Interviewer: The target is a TusA-related sulfurtransferase from Eubacteriales: MKKHVDARGLSCPEPVLLTRQVLQDQVIQEITVLVDNKVAVENITRIAENSNCQVKVTKQDSDFMLTLIKIK

The starting nanobody, numbered sequentially along its chain, is: EVQLVESGGGLVQAGGSLRLSCAASGFTFSSAYMGWYRQAPGKQRVVVASILSSGQTYYPDSVKGRFTISRDNAKNTVYLQMNSLKPEDTAVYYCAKLDGSGYRVKYHWGQGTQVTVSS

Predicted starting complex, target first:
């Protein structure tokens, strides 16, 4: 199951905590997270690696899209 | 509709304790990201505690070790236990649900409860 999260405009640490919240749902296998700053990209990448996820970052103008796919 | 009702605020002397409650309705509470925020006069609203559906918690350094967030999924209630209170903790405290569904992340706020810590 896929989930999309638009976390632009949120303050640290909310994008990371929200991503962690979504990752805890057992039925969700893929998450896309939209953020507007590099600090959020770095922090979400770190939790994805610690949570057995593959992560892909795509830059969209001044925003970033992170795709996290759980490794079973 | 999401409704959040805070209670438990009041006047307390420095070093004292208060326990805030937030009664929630209108959503699946057990799956929600909940938090406590505070706003002092003339300042921005800032997070003081967060709790994920798993029970995982977060605290900024300013309150870590003094504040404890907890949830009771059977009562649809989130709590904030505040110990060793300081005058700088004086603020309006808000309960919030952080909603990551839909187009953008959205806060759902309660009306707030005043906490005043006297020296």
């Amino acid at each position: 199951m896929k989930k999309h999260v638009d976390a632009r405009g949120l303050s640290c640490p909310e994008p990371v905590l929200l991503t962690r919240q979504v990752l805890q749902d057992q039925v969700i296998q893929e998450i896309t997270v939209l953020v507007d700053n590099k600090v959020a990209v770095e922090n979400i990448t770190r939790i994805a690696e610690n949570s057995n996820c593959q992560v892909k970052v795509t830059k969209q103008d001044s925003d970033f899209m992170l795709t996290l796919i759980k490794i079973k | 509709e999401v409704q959040l009702v805070e209670s438990g605020g009041g006047l307390v002397q420095a070093g004292g304790s208060l326990r805030l409650s937030c009664a929630a309705s209108g959503f699946t509470f057990s799956s929600a990201y909940m938090g406590w925020y505070r706003q002092a006069p003339g300042k921005q609203r800032v997070v003081v505690a967060s709790i994920l559906s798993s029970g995982q918690t977060y605290y900024p350094d300013s309150v870590k070790g003094r504040f404890t967030i907890s949830r009771d999924n059977a009562k649809n209630t989130v709590y904030l236990q505040m110990n060793s209170l300081k005058p700088e903790d004086t603020a309006v405290y808000y309960c919030a649900k952080l909603d990551g569904s839909g187009y953008r992340v959205k806060y759902h706020w309660g009306q707030g409860t005043q906490v005043t810590v006297s020296s």

All structures and binding effects here are computed, not measured.

What does R104Y do in the binder's CDR3?

Designer: Arg104 forms a salt bridge with target Asp6, close to the like charge of target Arg8. The substitution is expected to reduce affinity. No reliable pose emerges, but losing the bridge probably outweighs any relief from repulsion.

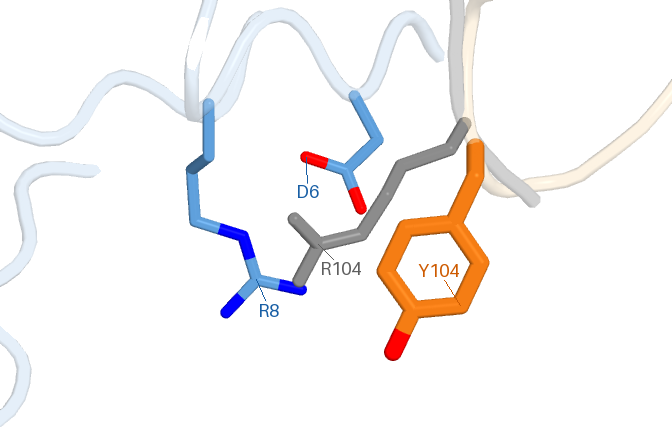
R104Y is overlaid on the earlier pose, with the old side chain gray, the new one orange, and target Asp6 and Arg8 blue. These views use one predicted model apiece and draw its polar contacts as dashes; a bond that most other predictions lack is treated as absent in the text.

Interviewer: What about S101D, in the same loop?

Designer: Ser101 only grazes target Lys3. Predicted affinity decreases sharply. An acid beside lysine might look attractive, but the pose is uncertain, and the contacts don't explain the loss.

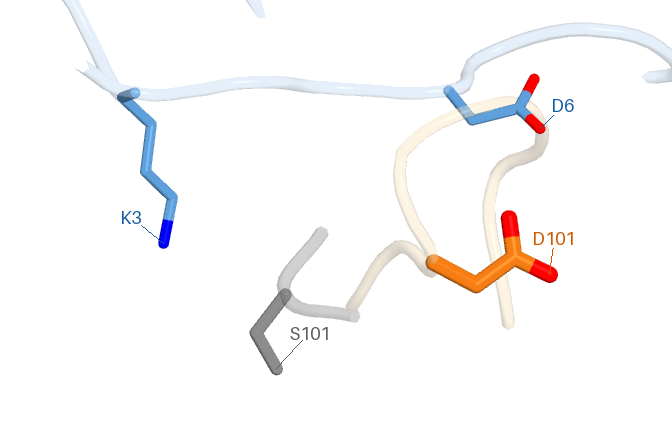
S101D is overlaid on the earlier pose near target Lys3 and Asp6.

Interviewer: And S31A, in CDR1?

Designer: Ser31 makes a backbone hydrogen bond to target Gln21. Predicted affinity is essentially unchanged, so serine stays. Alanine keeps the bond, which presumably has no need of the hydroxyl.

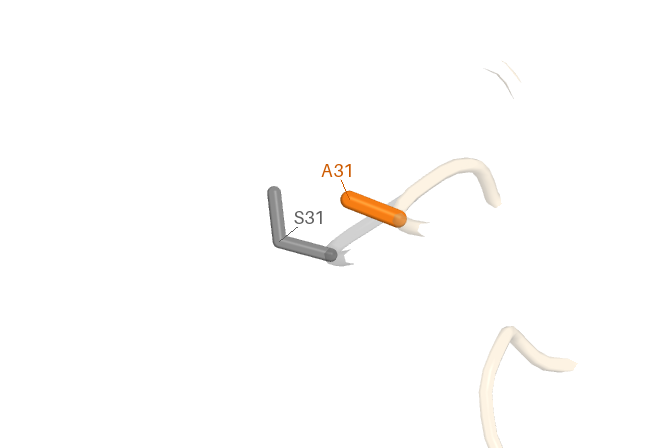
S31A is shown with no target residue close enough to draw.

Interviewer: How does Y58F fare in CDR2?

Designer: Tyr58 rests against Pro13 and Leu17 on the target's helix. The design scores about level with the running best and isn't kept. Phenylalanine preserves both contacts, suggesting that the ring does the work.

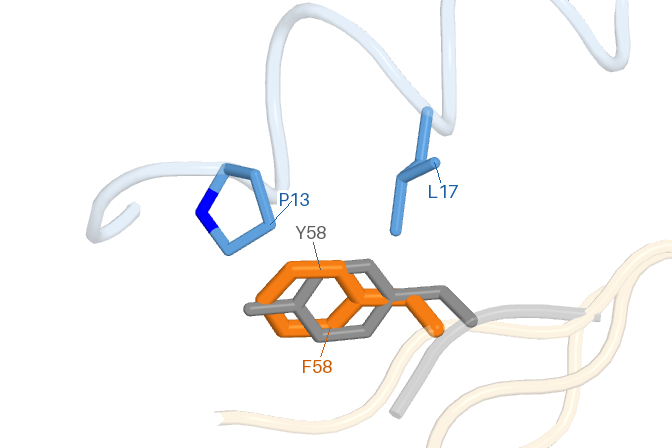
Y58F is shown with target Pro13 and Leu17.

Interviewer: What happens with L52G?

Designer: Leu52, also in CDR2, lies against target Leu17, Arg20 and Gln21. Predicted affinity decreases. The new contacts are uncertain, but glycine probably leaves that stretch of helix uncovered and loosens the loop.

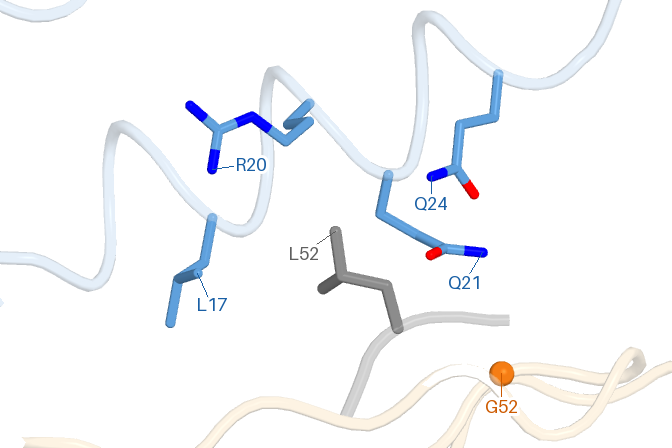
L52G is shown with target Leu17, Arg20, Gln21 and Gln24.

Interviewer: Suppose L52T, S54D and Q56I come together?

Designer: Alongside Leu52's packing, Ser54 and Gln56 each hydrogen-bond to target Gln24. This design scores below the running best. It has no dependable pose; reduced packing or lost hydrogen bonds could be responsible.

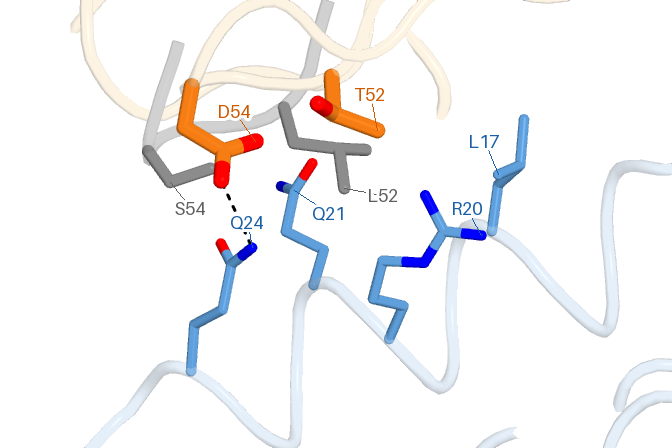
L52T and S54D appear beside target Leu17, Arg20, Gln21 and Gln24.

Interviewer: And L52T and S54D with S101D?

Designer: Leu52 and Ser54 meet the target's helix, while Ser101 brushes its Lys3. The combination is expected to reduce affinity greatly. Its placement is unresolved, though S101D carries a large penalty alone and may account for much of this one.

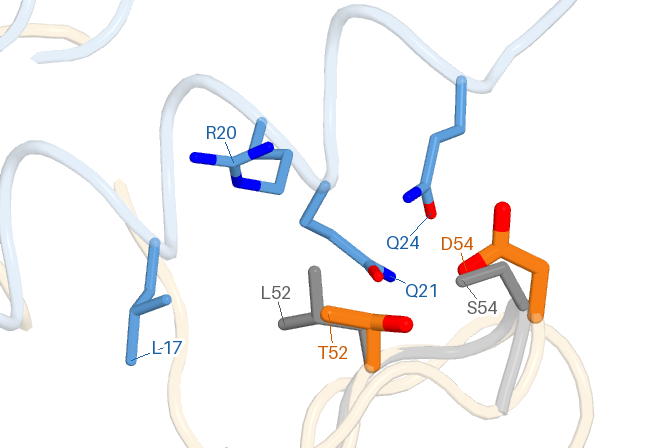
L52T and S54D are overlaid on the earlier pose by target Leu17, Arg20, Gln21 and Gln24.

Interviewer: What does S53N do?

Designer: Ser53 in CDR2 hydrogen-bonds to target Gln21 through both backbone and side chain. Predicted affinity decreases steeply. Without a trustworthy pose, I can only infer that the larger asparagine cannot reproduce the small hydroxyl's geometry.

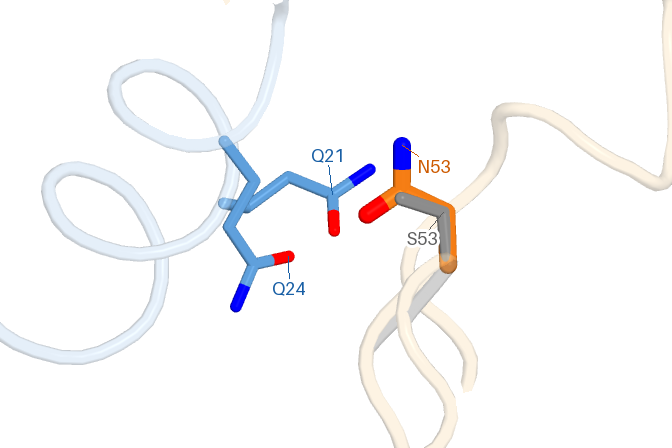
S53N is overlaid on the earlier pose near target Gln21 and Gln24.

Interviewer: How about just L52T and Q56I?

Designer: These replace the leucine covering the target's helix and the glutamine bonded to its Gln24. The design scores far below the running best, which is still the start. The loss is milder with S54D included, so that aspartate may compensate somewhat, although neither pose is clear enough to show how.

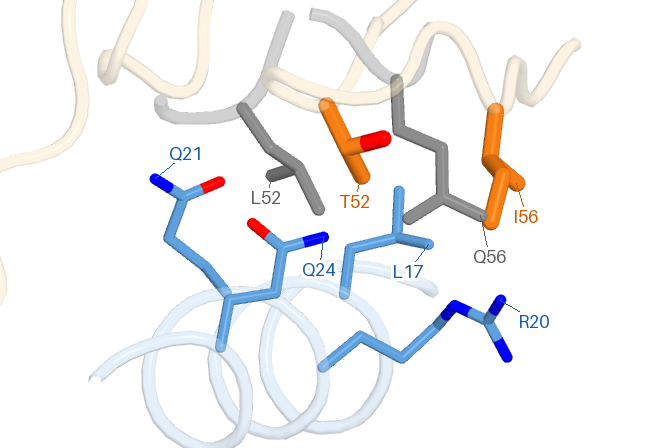
L52T and Q56I are shown with target Leu17, Arg20, Gln21 and Gln24.

Interviewer: What about S31F, Y33A and V105W?

Designer: In CDR1, Ser31 bonds to target Gln21, and Tyr33 covers target Leu17, Leu18 and Gln21. Val105 in CDR3 pairs its backbone with target Asp6 and nestles against target Ala7, Leu10 and Leu18. Predicted affinity decreases. No convincing pose results; removing Tyr33's ring or crowding Val105's site could each contribute.

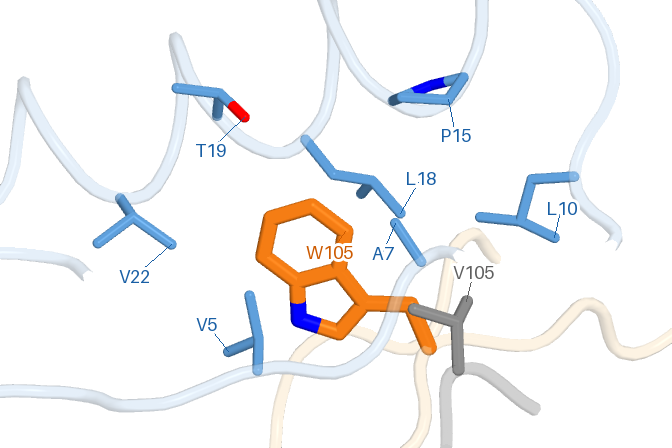
V105W is shown among target residues including Val5, Ala7, Leu10 and Leu18.

Interviewer: And S31V, Q56E and Y103R?

Designer: Ser31 and Gln56 bond to target Gln21 and Gln24 respectively, while Tyr103 in CDR3 hardly reaches target Asp6. Predicted affinity increases, and this becomes the running best. Val31 and Glu56 keep those bonds, and Glu56 adds a salt bridge to target Arg20. Arg103 remains peripheral, and binder Leu98 gains contact with target Leu18. The new charge pair is the likeliest reason, though no design isolates it.

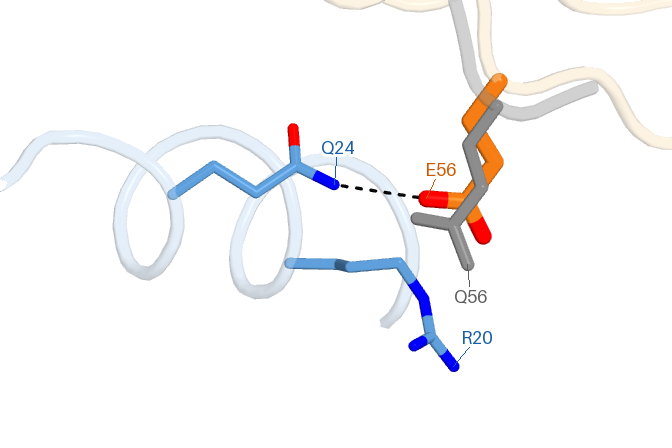
Q56E is shown with target Arg20 and Gln24.

Interviewer: From there, what do L52A, R103N and R104Y do?

Designer: Leu52 still covers the target's helix, Arg103 skims target Asp6, and Arg104 leans on target Asp6 and Arg8. Together the substitutions are expected to reduce affinity markedly. The binding geometry is uncertain, but the result fits the earlier losses from shrinking Leu52 and from R104Y alone.

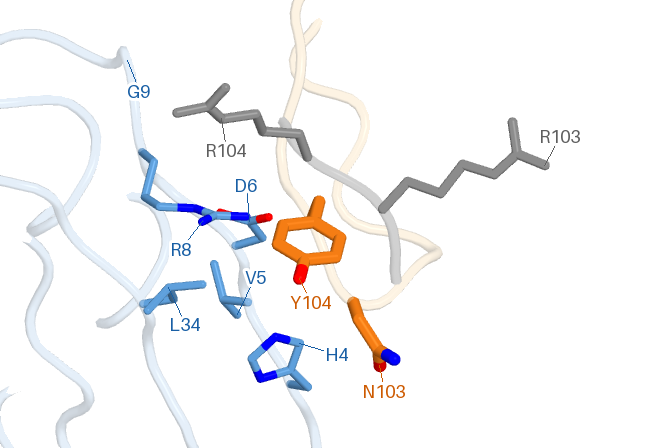
R104Y and R103N are overlaid on the earlier pose near target residues including His4, Asp6 and Arg8.

Interviewer: What about G100Y with R103Y, which restores the starting tyrosine?

Designer: Gly100 in CDR3 makes only glancing contact with target His4, Val5 and Asp6, as Arg103 does with Asp6. The design scores far above the running best and replaces it.

Tyr100 packs against target Leu18, Gln21 and Val22, hydrogen-bonds to Gln21, and makes a backbone bond to target Lys3, as binder Ser101 now does too. Tyr103 lies on target His4 and Asp6, pairing backbones with the latter. Binder Glu56 loses its bond to target Gln24, and binder Leu98 loses its packing.

Tyr100 plausibly anchors a flexible loop along the target's strand, since Tyr103 makes little contact in the starting design. Still, the credit belongs to the pair.

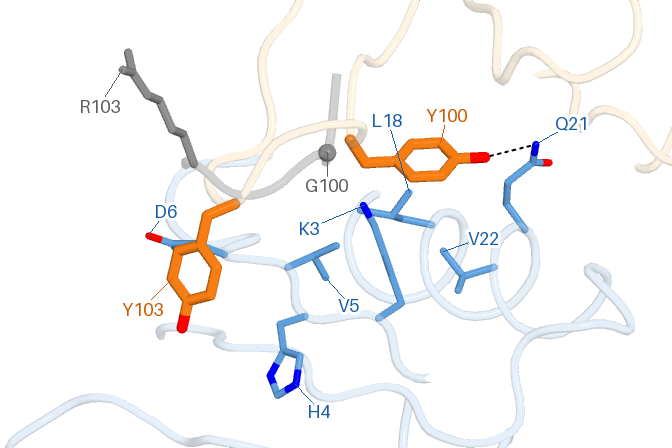
G100Y and R103Y are shown with target Lys3 through Asp6, Leu18, Gln21 and Val22.

Interviewer: How does S50R fare on that background?

Designer: Ser50 in CDR2 lightly touches target Leu17. Predicted affinity decreases greatly. The complex has no well-defined pose, but a long, charged side chain may not fit beside that hydrophobic residue, even with target Glu14 nearby.

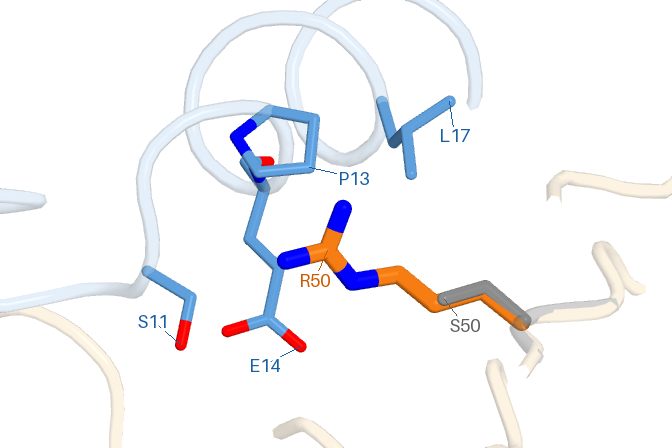
S50R is overlaid on the earlier pose by target Ser11, Pro13, Glu14 and Leu17.

Interviewer: And Y103F with V105M?

Designer: Both original residues pair backbones with target Asp6. Tyr103 also rests on target His4 and Asp6, and Val105 on target Leu10 and Leu18. This design scores below the running best. Phe103 retains only His4 and Met105 only Leu10; both backbone bonds disappear, along with binder Arg104's salt bridge to Asp6. The loop seems to slip from the strand, though either substitution could be the cause.

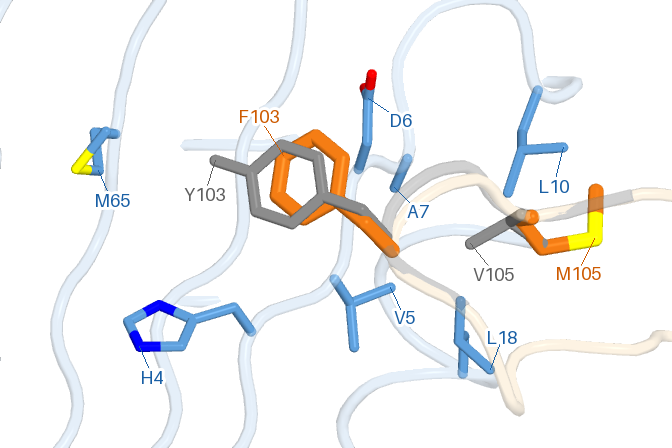
V105M and Y103F appear with target residues including His4, Asp6, Leu10 and Leu18.

Interviewer: What does Y107H do?

Designer: Tyr107 in CDR3 sits against target Leu10 and Glu14 and hydrogen-bonds to that glutamate. The substitution is expected to enhance affinity and is kept. His107 retains the bond without the packing, while binder Val47, Leu98 and Val105 gain contacts with target Pro13, Leu18 and Val5 respectively. The smaller ring may let the surrounding surfaces settle closer.

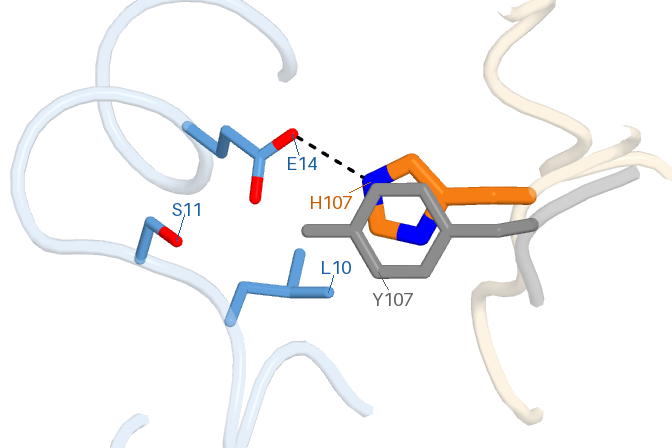
Y107H is shown with target Leu10, Ser11 and Glu14.

Interviewer: Which design is best overall?

Designer: The one carrying S31V, Q56E, G100Y and Y107H, with predicted affinity far above the start: EVQLVESGGGLVQAGGSLRLSCAASGFTFSVAYMGWYRQAPGKQRVVVASILSSGETYYPDSVKGRFTISRDNAKNTVYLQMNSLKPEDTAVYYCAKLDYSGYRVKHHWGQGTQVTVSS

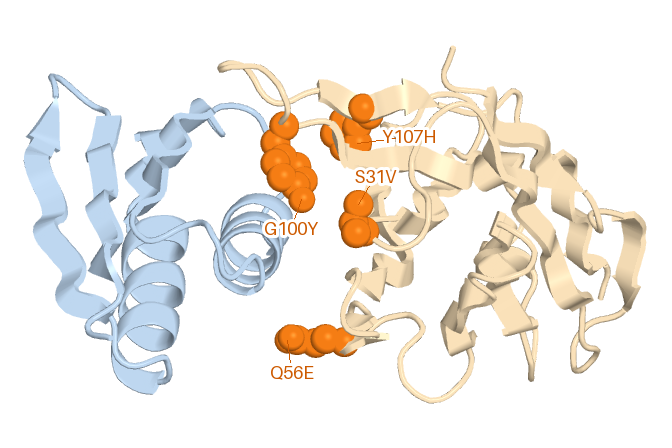
The final complex shows the target in pale blue and the binder in pale orange, with side chains that differ from the start as orange spheres.

Interviewer: What does this target want from a binder?

Designer: The predictions favor engaging its helix and its strand together. Along the helix, they favor hydrophobic packing from binder Tyr33, Leu52 and Tyr100, plus an aromatic ring at 58. Polar partners surround that patch: binder Ser53 for target Gln21, Glu56 for target Arg20, and His107 with framework Tyr37 for target Glu14. Binder position 31 bonds through its backbone and appears tolerant.

Along the strand, they favor binder Tyr103 and compact Val105 pairing backbones with target Asp6, while binder Arg104 complements its charge.

They argue against shrinking binder Leu52, replacing Arg104 with tyrosine, or combining Phe103 with Met105, and strongly against arginine at 50, asparagine at 53 or aspartate at 101.